# Mutating a minibinder against a DUF222 domain-containing protein

The surface covered in this study was a mostly helical patch of a DUF222 domain-containing protein from Pseudonocardiaceae, where aromatic and aliphatic side chains lay among charged ones.

Target sequence: MSPLSSGPSVSGAHAGLERVLADIAAEREAQHAVHGVQQHLPDGTGPRWAGLADSARRECDRAAAAGRLTWRHILFEEVAEALAESDPIRLRRELVQVAAVGAQWLQAIDNRGVPAAAEGNRRGRHR

Starting minibinder: NEIRRQLQELLARTEREARTDDEAFDAKIEIMLFLLFNGGFTDEEIAEGNRVAERIRAKVDAQ

All structures and outcomes described here came from prediction, and no affinity was measured. The starting design, which could not be placed reliably on the target, served as the first running best.

## Phe25Tyr/Lys28Ser

These mutations added a hydroxyl and removed a charge in the binder's second helix, where neither original residue had assignable contacts. With both made, predicted binding was comparable. The mutant still lacked a dependable pose, and the starting design was retained.

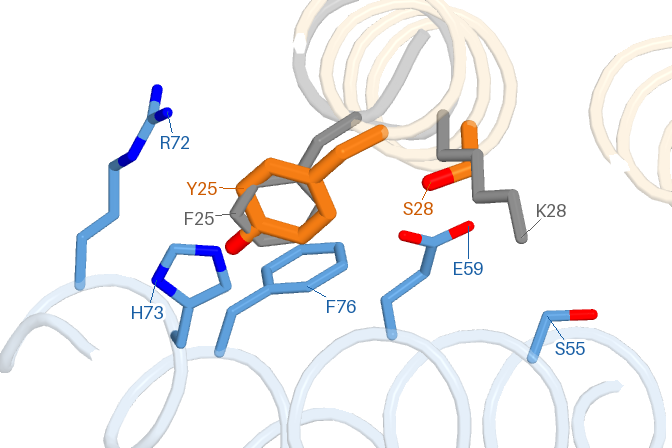
Phe25Tyr/Lys28Ser, with old side chains gray, new ones orange, and target residues including Ser55, Glu59 and Phe76 blue. Throughout, dashed lines are the polar contacts of just the one model drawn; the discussion ignores those that don't recur across predictions.

## Lys28Leu/Ala58Glu

Binder Lys28 and third-helix Ala58 had no defined partners. For the binder carrying Lys28Leu/Ala58Glu, predicted association was strongly favored, making it the running best. Leu28 lay against target Ser55, Ala56 and Phe76, whereas Glu58 made no lasting contact. A nonpolar residue plausibly suited that patch better than lysine, although neither mutation was tested alone.

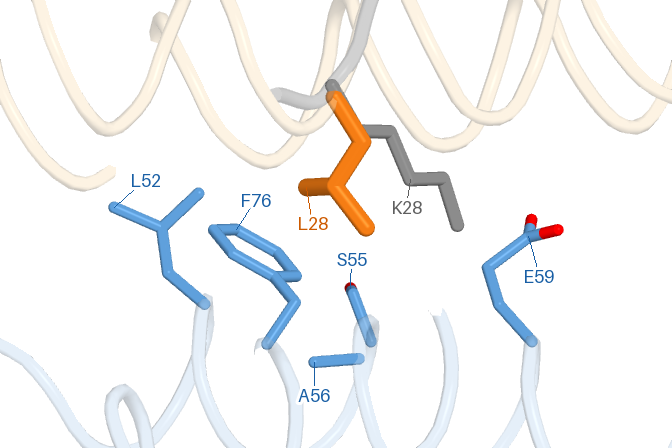
Lys28Leu beside target Ser55, Ala56 and Phe76.

## Leu36Ile/Thr42Asp

Binder Leu36 touched target Trp49 and Leu83, while Thr42, in a binder loop, grazed target Arg48. Leu36Ile/Thr42Asp greatly weakened modelled binding. Asp42 still only brushed Arg48, and Ile36 kept Trp49 but lost Leu83. Branching nearer the backbone may have compromised its reach.

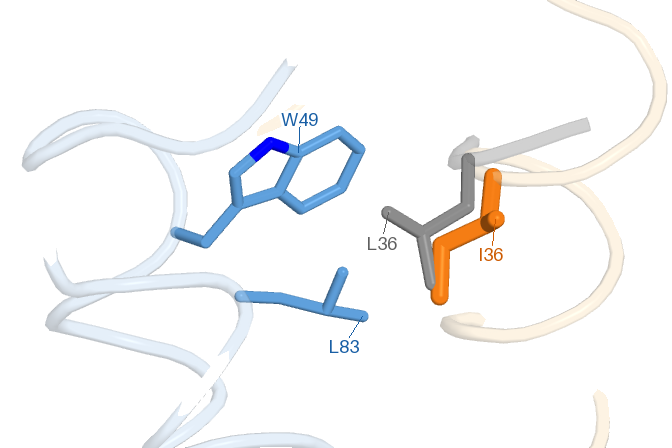
Leu36Ile with target Trp49 and Leu83.

## Leu28Tyr/Leu35Tyr

In the binder's second helix, Leu28 contacted target Ser55, Ala56 and Phe76, and Leu35 met target Trp49. Replacing both with tyrosine was expected to weaken binding severely. No reliable pose remained, perhaps because the larger, more polar rings fitted poorly.

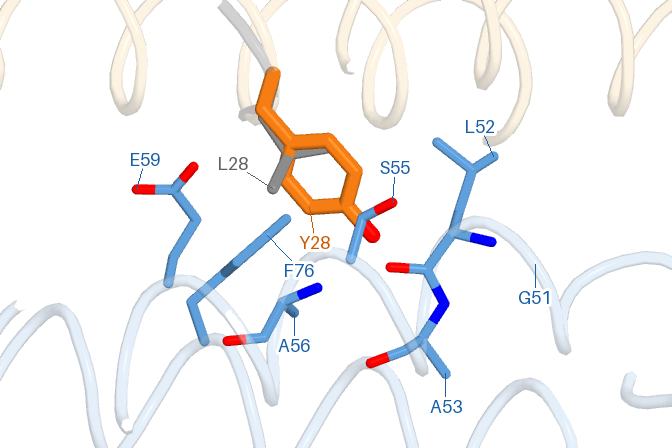
Leu28Tyr overlaid on the earlier design's pose, near target Ser55, Ala56 and Phe76.

## Ile29Ala

Binder Ile29, also in the second helix, rested against target Phe76. With alanine there, predicted binding was poorer. Ala29 still touched the ring, but its lone methyl group probably covered less of it.

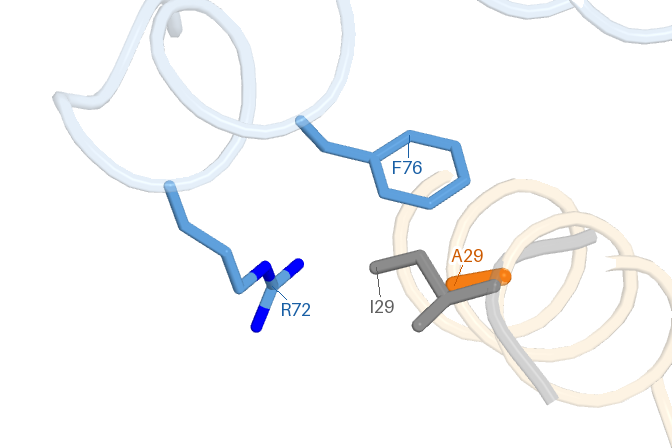
Ile29Ala near target Arg72 and Phe76.

## Phe25Arg/Ile29Val

Binder Phe25 lay among target Glu59, Arg72, His73 and Phe76, sharing the last with binder Ile29. For the mutant carrying Phe25Arg/Ile29Val, computed association was strongly disfavored. Its placement became uncertain. Arginine may have repelled target Arg72, while valine offered less nonpolar surface.

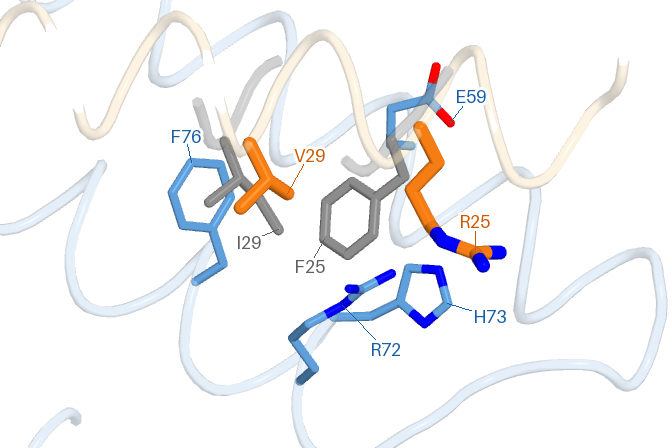
Phe25Arg/Ile29Val among target Glu59, Arg72, His73 and Phe76.

## Leu35Met

Binder Leu35 leaned on target Trp49. Leu35Met sharply weakened predicted binding. Methionine touched the same tryptophan, so the contacts did not explain the loss.

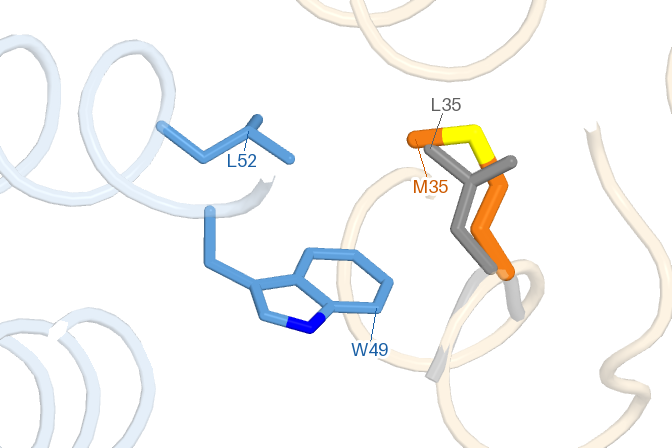
Leu35Met beside target Trp49 and Leu52.

## Arg57Asp

Arg57, in the binder's third helix, formed a salt bridge with target Glu59 and lay against target Arg62 despite their like charges. Arg57Asp was expected to weaken binding greatly. The mutant had no dependable pose, suggesting that pairing with Glu59, which aspartate would repel, had outweighed the nearby positive charge.

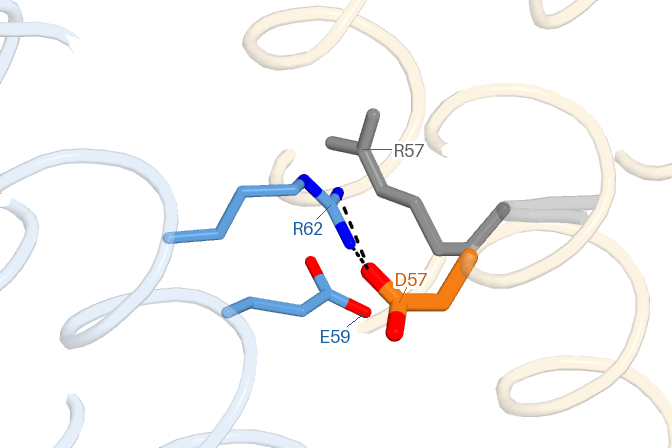
Arg57Asp with target Glu59 and Arg62.

## Asn50His/Arg57His

Binder Asn50, in the third helix, touched target Gly51 and Leu52 and hydrogen-bonded to Ser55 and the Gly51 backbone. Binder Arg57 paired with target Glu59. With both changed to histidine, predicted binding was much poorer.

His50 preserved the asparagine's contacts, and His57 hydrogen-bonded to target Glu59 and Arg62. However, the Glu59 salt bridge disappeared, as did another between binder Asp61 and target Arg62. A mostly neutral histidine probably could not substitute for arginine's charge.

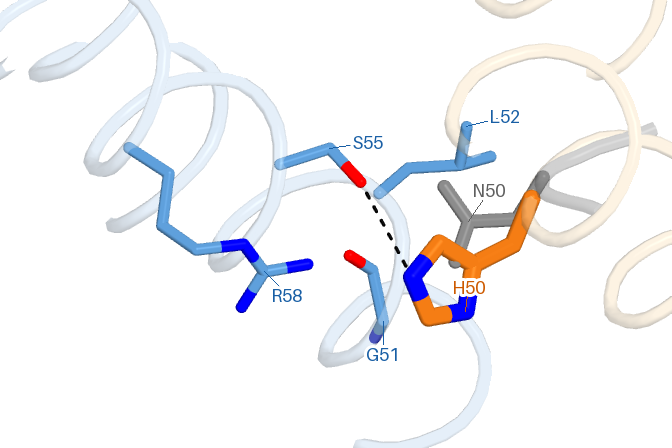
Asn50His near target Gly51, Leu52 and Ser55.

## Asp22Glu/Leu28Ala

Asp22, in the binder's second helix, formed a salt bridge with target Arg72, while binder Leu28 covered target Ser55, Ala56 and Phe76. For the binder carrying Asp22Glu/Leu28Ala, modelled association was heavily disfavored. No convincing pose emerged, which could reflect lost packing, a displaced carboxylate or both.

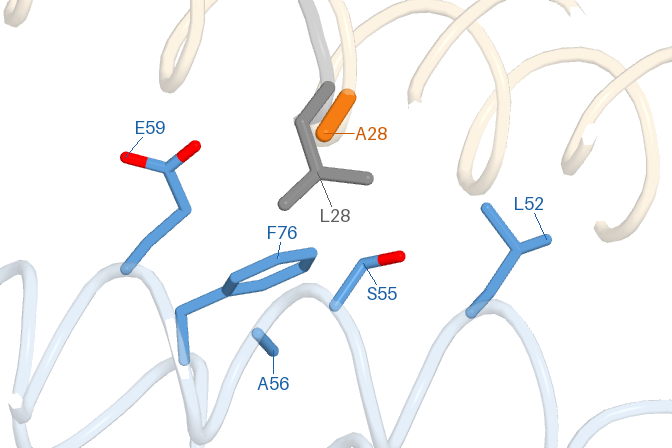
Leu28Ala facing target Ser55, Ala56 and Phe76.

## Ile29Glu

Binder Ile29 contacted only target Phe76. Ile29Glu greatly strengthened predicted binding and was carried forward in the running best. Glu29 kept that contact and added a salt bridge to target Arg72. Its methylene groups apparently supplied packing that alanine could not, while its carboxylate reached the neighboring charge.

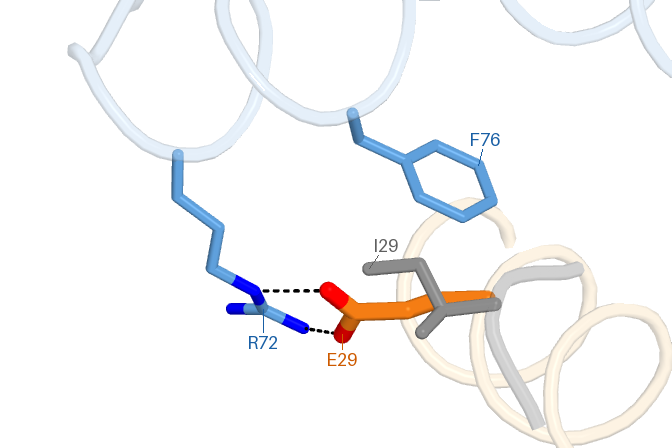
Ile29Glu near target Arg72 and Phe76.

## Asp21Glu

Asp21, in the binder's second helix, touched Arg68 in a target loop and formed a salt bridge with it. Asp21Glu was expected to weaken binding substantially. Glu21 remained in contact but lost the bridge, suggesting that one extra methylene put the charge out of position.

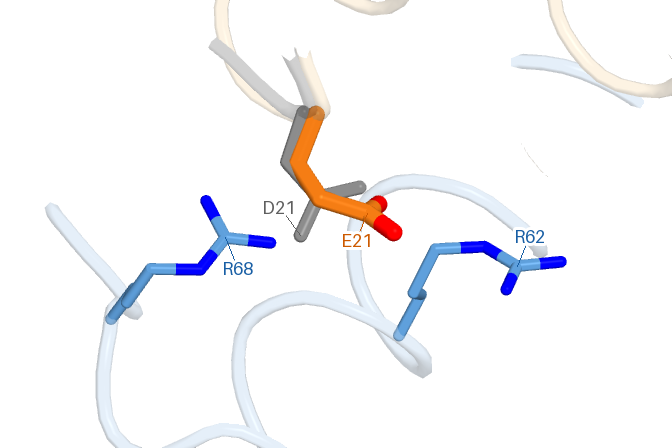
Asp21Glu with target Arg62 and Arg68.

## Glu29Leu/Ile46Ala

Binder Glu29 engaged target Arg72 and Phe76, and Ile46, in the binder's third helix, lay against target Arg48 and Trp49. With Glu29Leu/Ile46Ala, computed binding was far poorer. The mutant could not be placed with confidence, plausibly because it gave up both a salt bridge and nonpolar bulk.

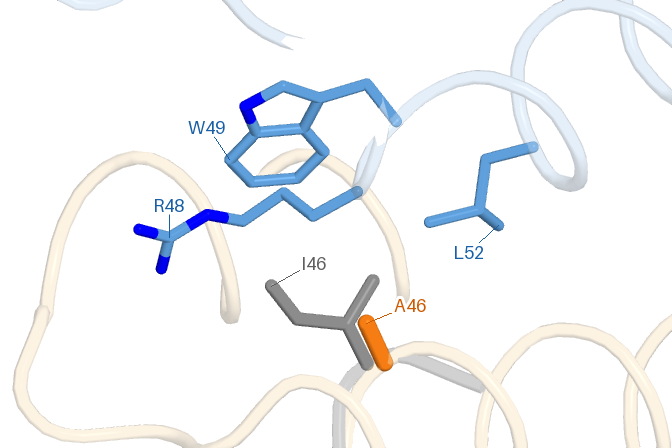
Ile46Ala beside target Arg48, Trp49 and Leu52.

## Leu28Phe

In the running best, Leu28 touched target Ser55, Ala56, Glu59 and Phe76. For the binder carrying Leu28Phe, predicted association was strongly disfavored. Phe28 exchanged target Glu59 for Leu52. Elsewhere, binder Leu33 reached target Phe76 and binder Glu54 hydrogen-bonded to target Ser55, while binder Asn50 lost its packing against target Gly51. The ring may have shifted the helices into a poorer fit despite the added contacts.

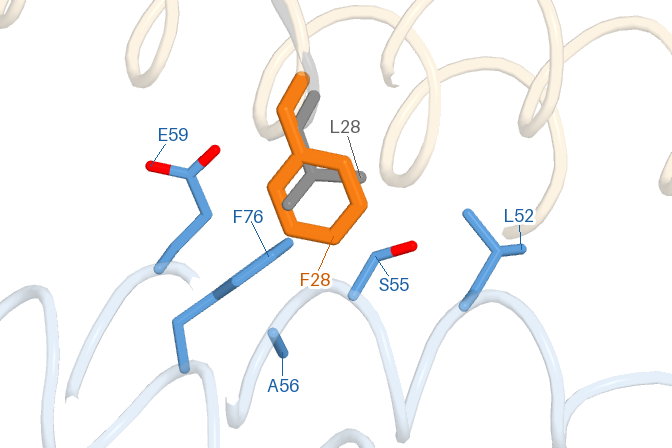
Leu28Phe among target Leu52, Ser55, Ala56 and Phe76.

## Phe25Ile/Glu29Leu

Binder Phe25 and Glu29 both engaged target Arg72 and Phe76, with Phe25 also touching target Glu59 and His73. Phe25Ile/Glu29Leu greatly weakened modelled binding. Both new residues lost Arg72 while keeping their other partners. This pointed to that arginine's importance, without separating the two mutations' effects.

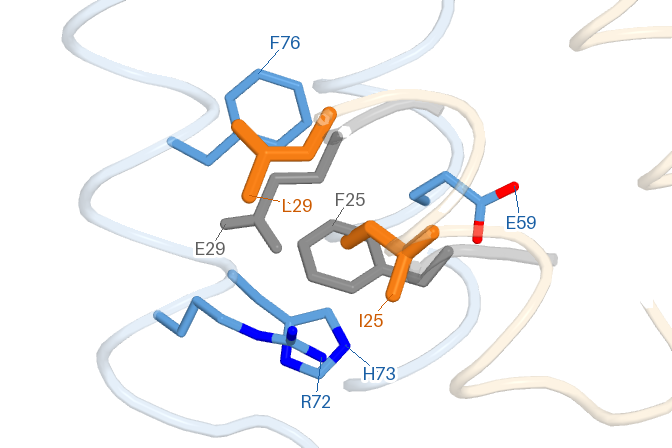
Phe25Ile/Glu29Leu with target Glu59, Arg72, His73 and Phe76.

## Met32Tyr/Asn50Arg

Met32, in the binder's second helix, contacted target Leu52, Phe76 and Ala80, while binder Asn50 engaged target Gly51, Leu52 and Ser55. Met32Tyr/Asn50Arg was expected to improve binding, and the mutant became the running best.

Both new residues kept the old contacts. Tyr32 added target Trp49, and Arg50 formed a salt bridge with target Asp54, although it approached the like charge of target Arg58. Binder Glu54 gained a hydrogen bond to target Ser55, and binder Leu28 lost target Ala56. Broader aromatic packing, the new charge pair or both could have explained the gain.

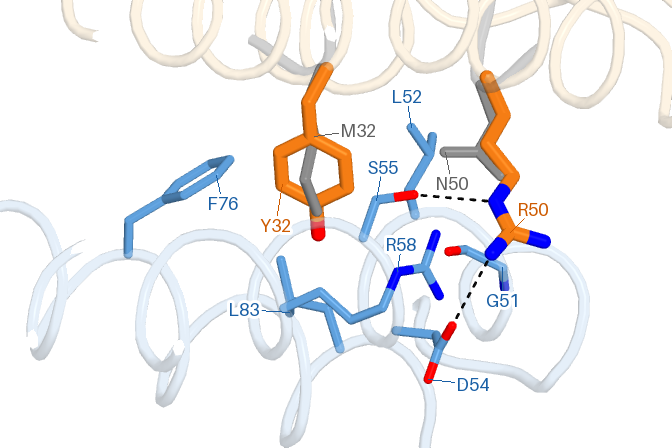
Met32Tyr/Asn50Arg near target Leu52, Asp54, Arg58 and Phe76.

## The resulting design and the target's preferences

The best design overall carried Lys28Leu/Ile29Glu/Met32Tyr/Asn50Arg/Ala58Glu. It had a confidently modelled interface and was predicted to bind far better than the starting design.

Final sequence: NEIRRQLQELLARTEREARTDDEAFDALEEIYLFLLFNGGFTDEEIAEGRRVAERIREKVDAQ

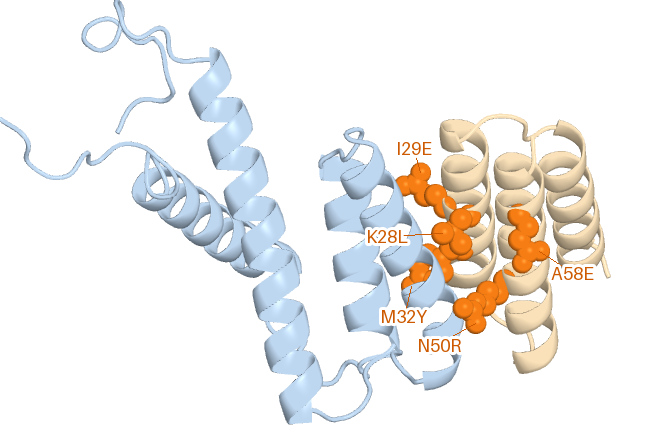
The final complex, with the target pale blue, the binder pale orange and side chains differing from the start as orange spheres.

The predictions favored a nonpolar center over target Trp49, Leu52, Phe76, Ala80 and Leu83. The binder supplied it with aromatic residues at 25 and 32, leucines at 28, 35 and 36, and isoleucine at 46.

Around that center, they favored complementary charges of suitable length. Binder Asp21 paired with target Arg68, binder Asp26 and Glu29 with target Arg72, and binder Asp43, Glu54 and Asp61 with target Arg48, Arg58 and Arg62, respectively. Binder arginines at 50 and 57 met target Asp54 and Glu59.

The clearest changes to avoid, each disfavored alone, were phenylalanine at binder position 28, alanine at 29 and charge reversal at 57. Even Asp21Glu and Leu35Met carried large predicted penalties, suggesting that this surface selected for side-chain shape and reach as well as chemical class.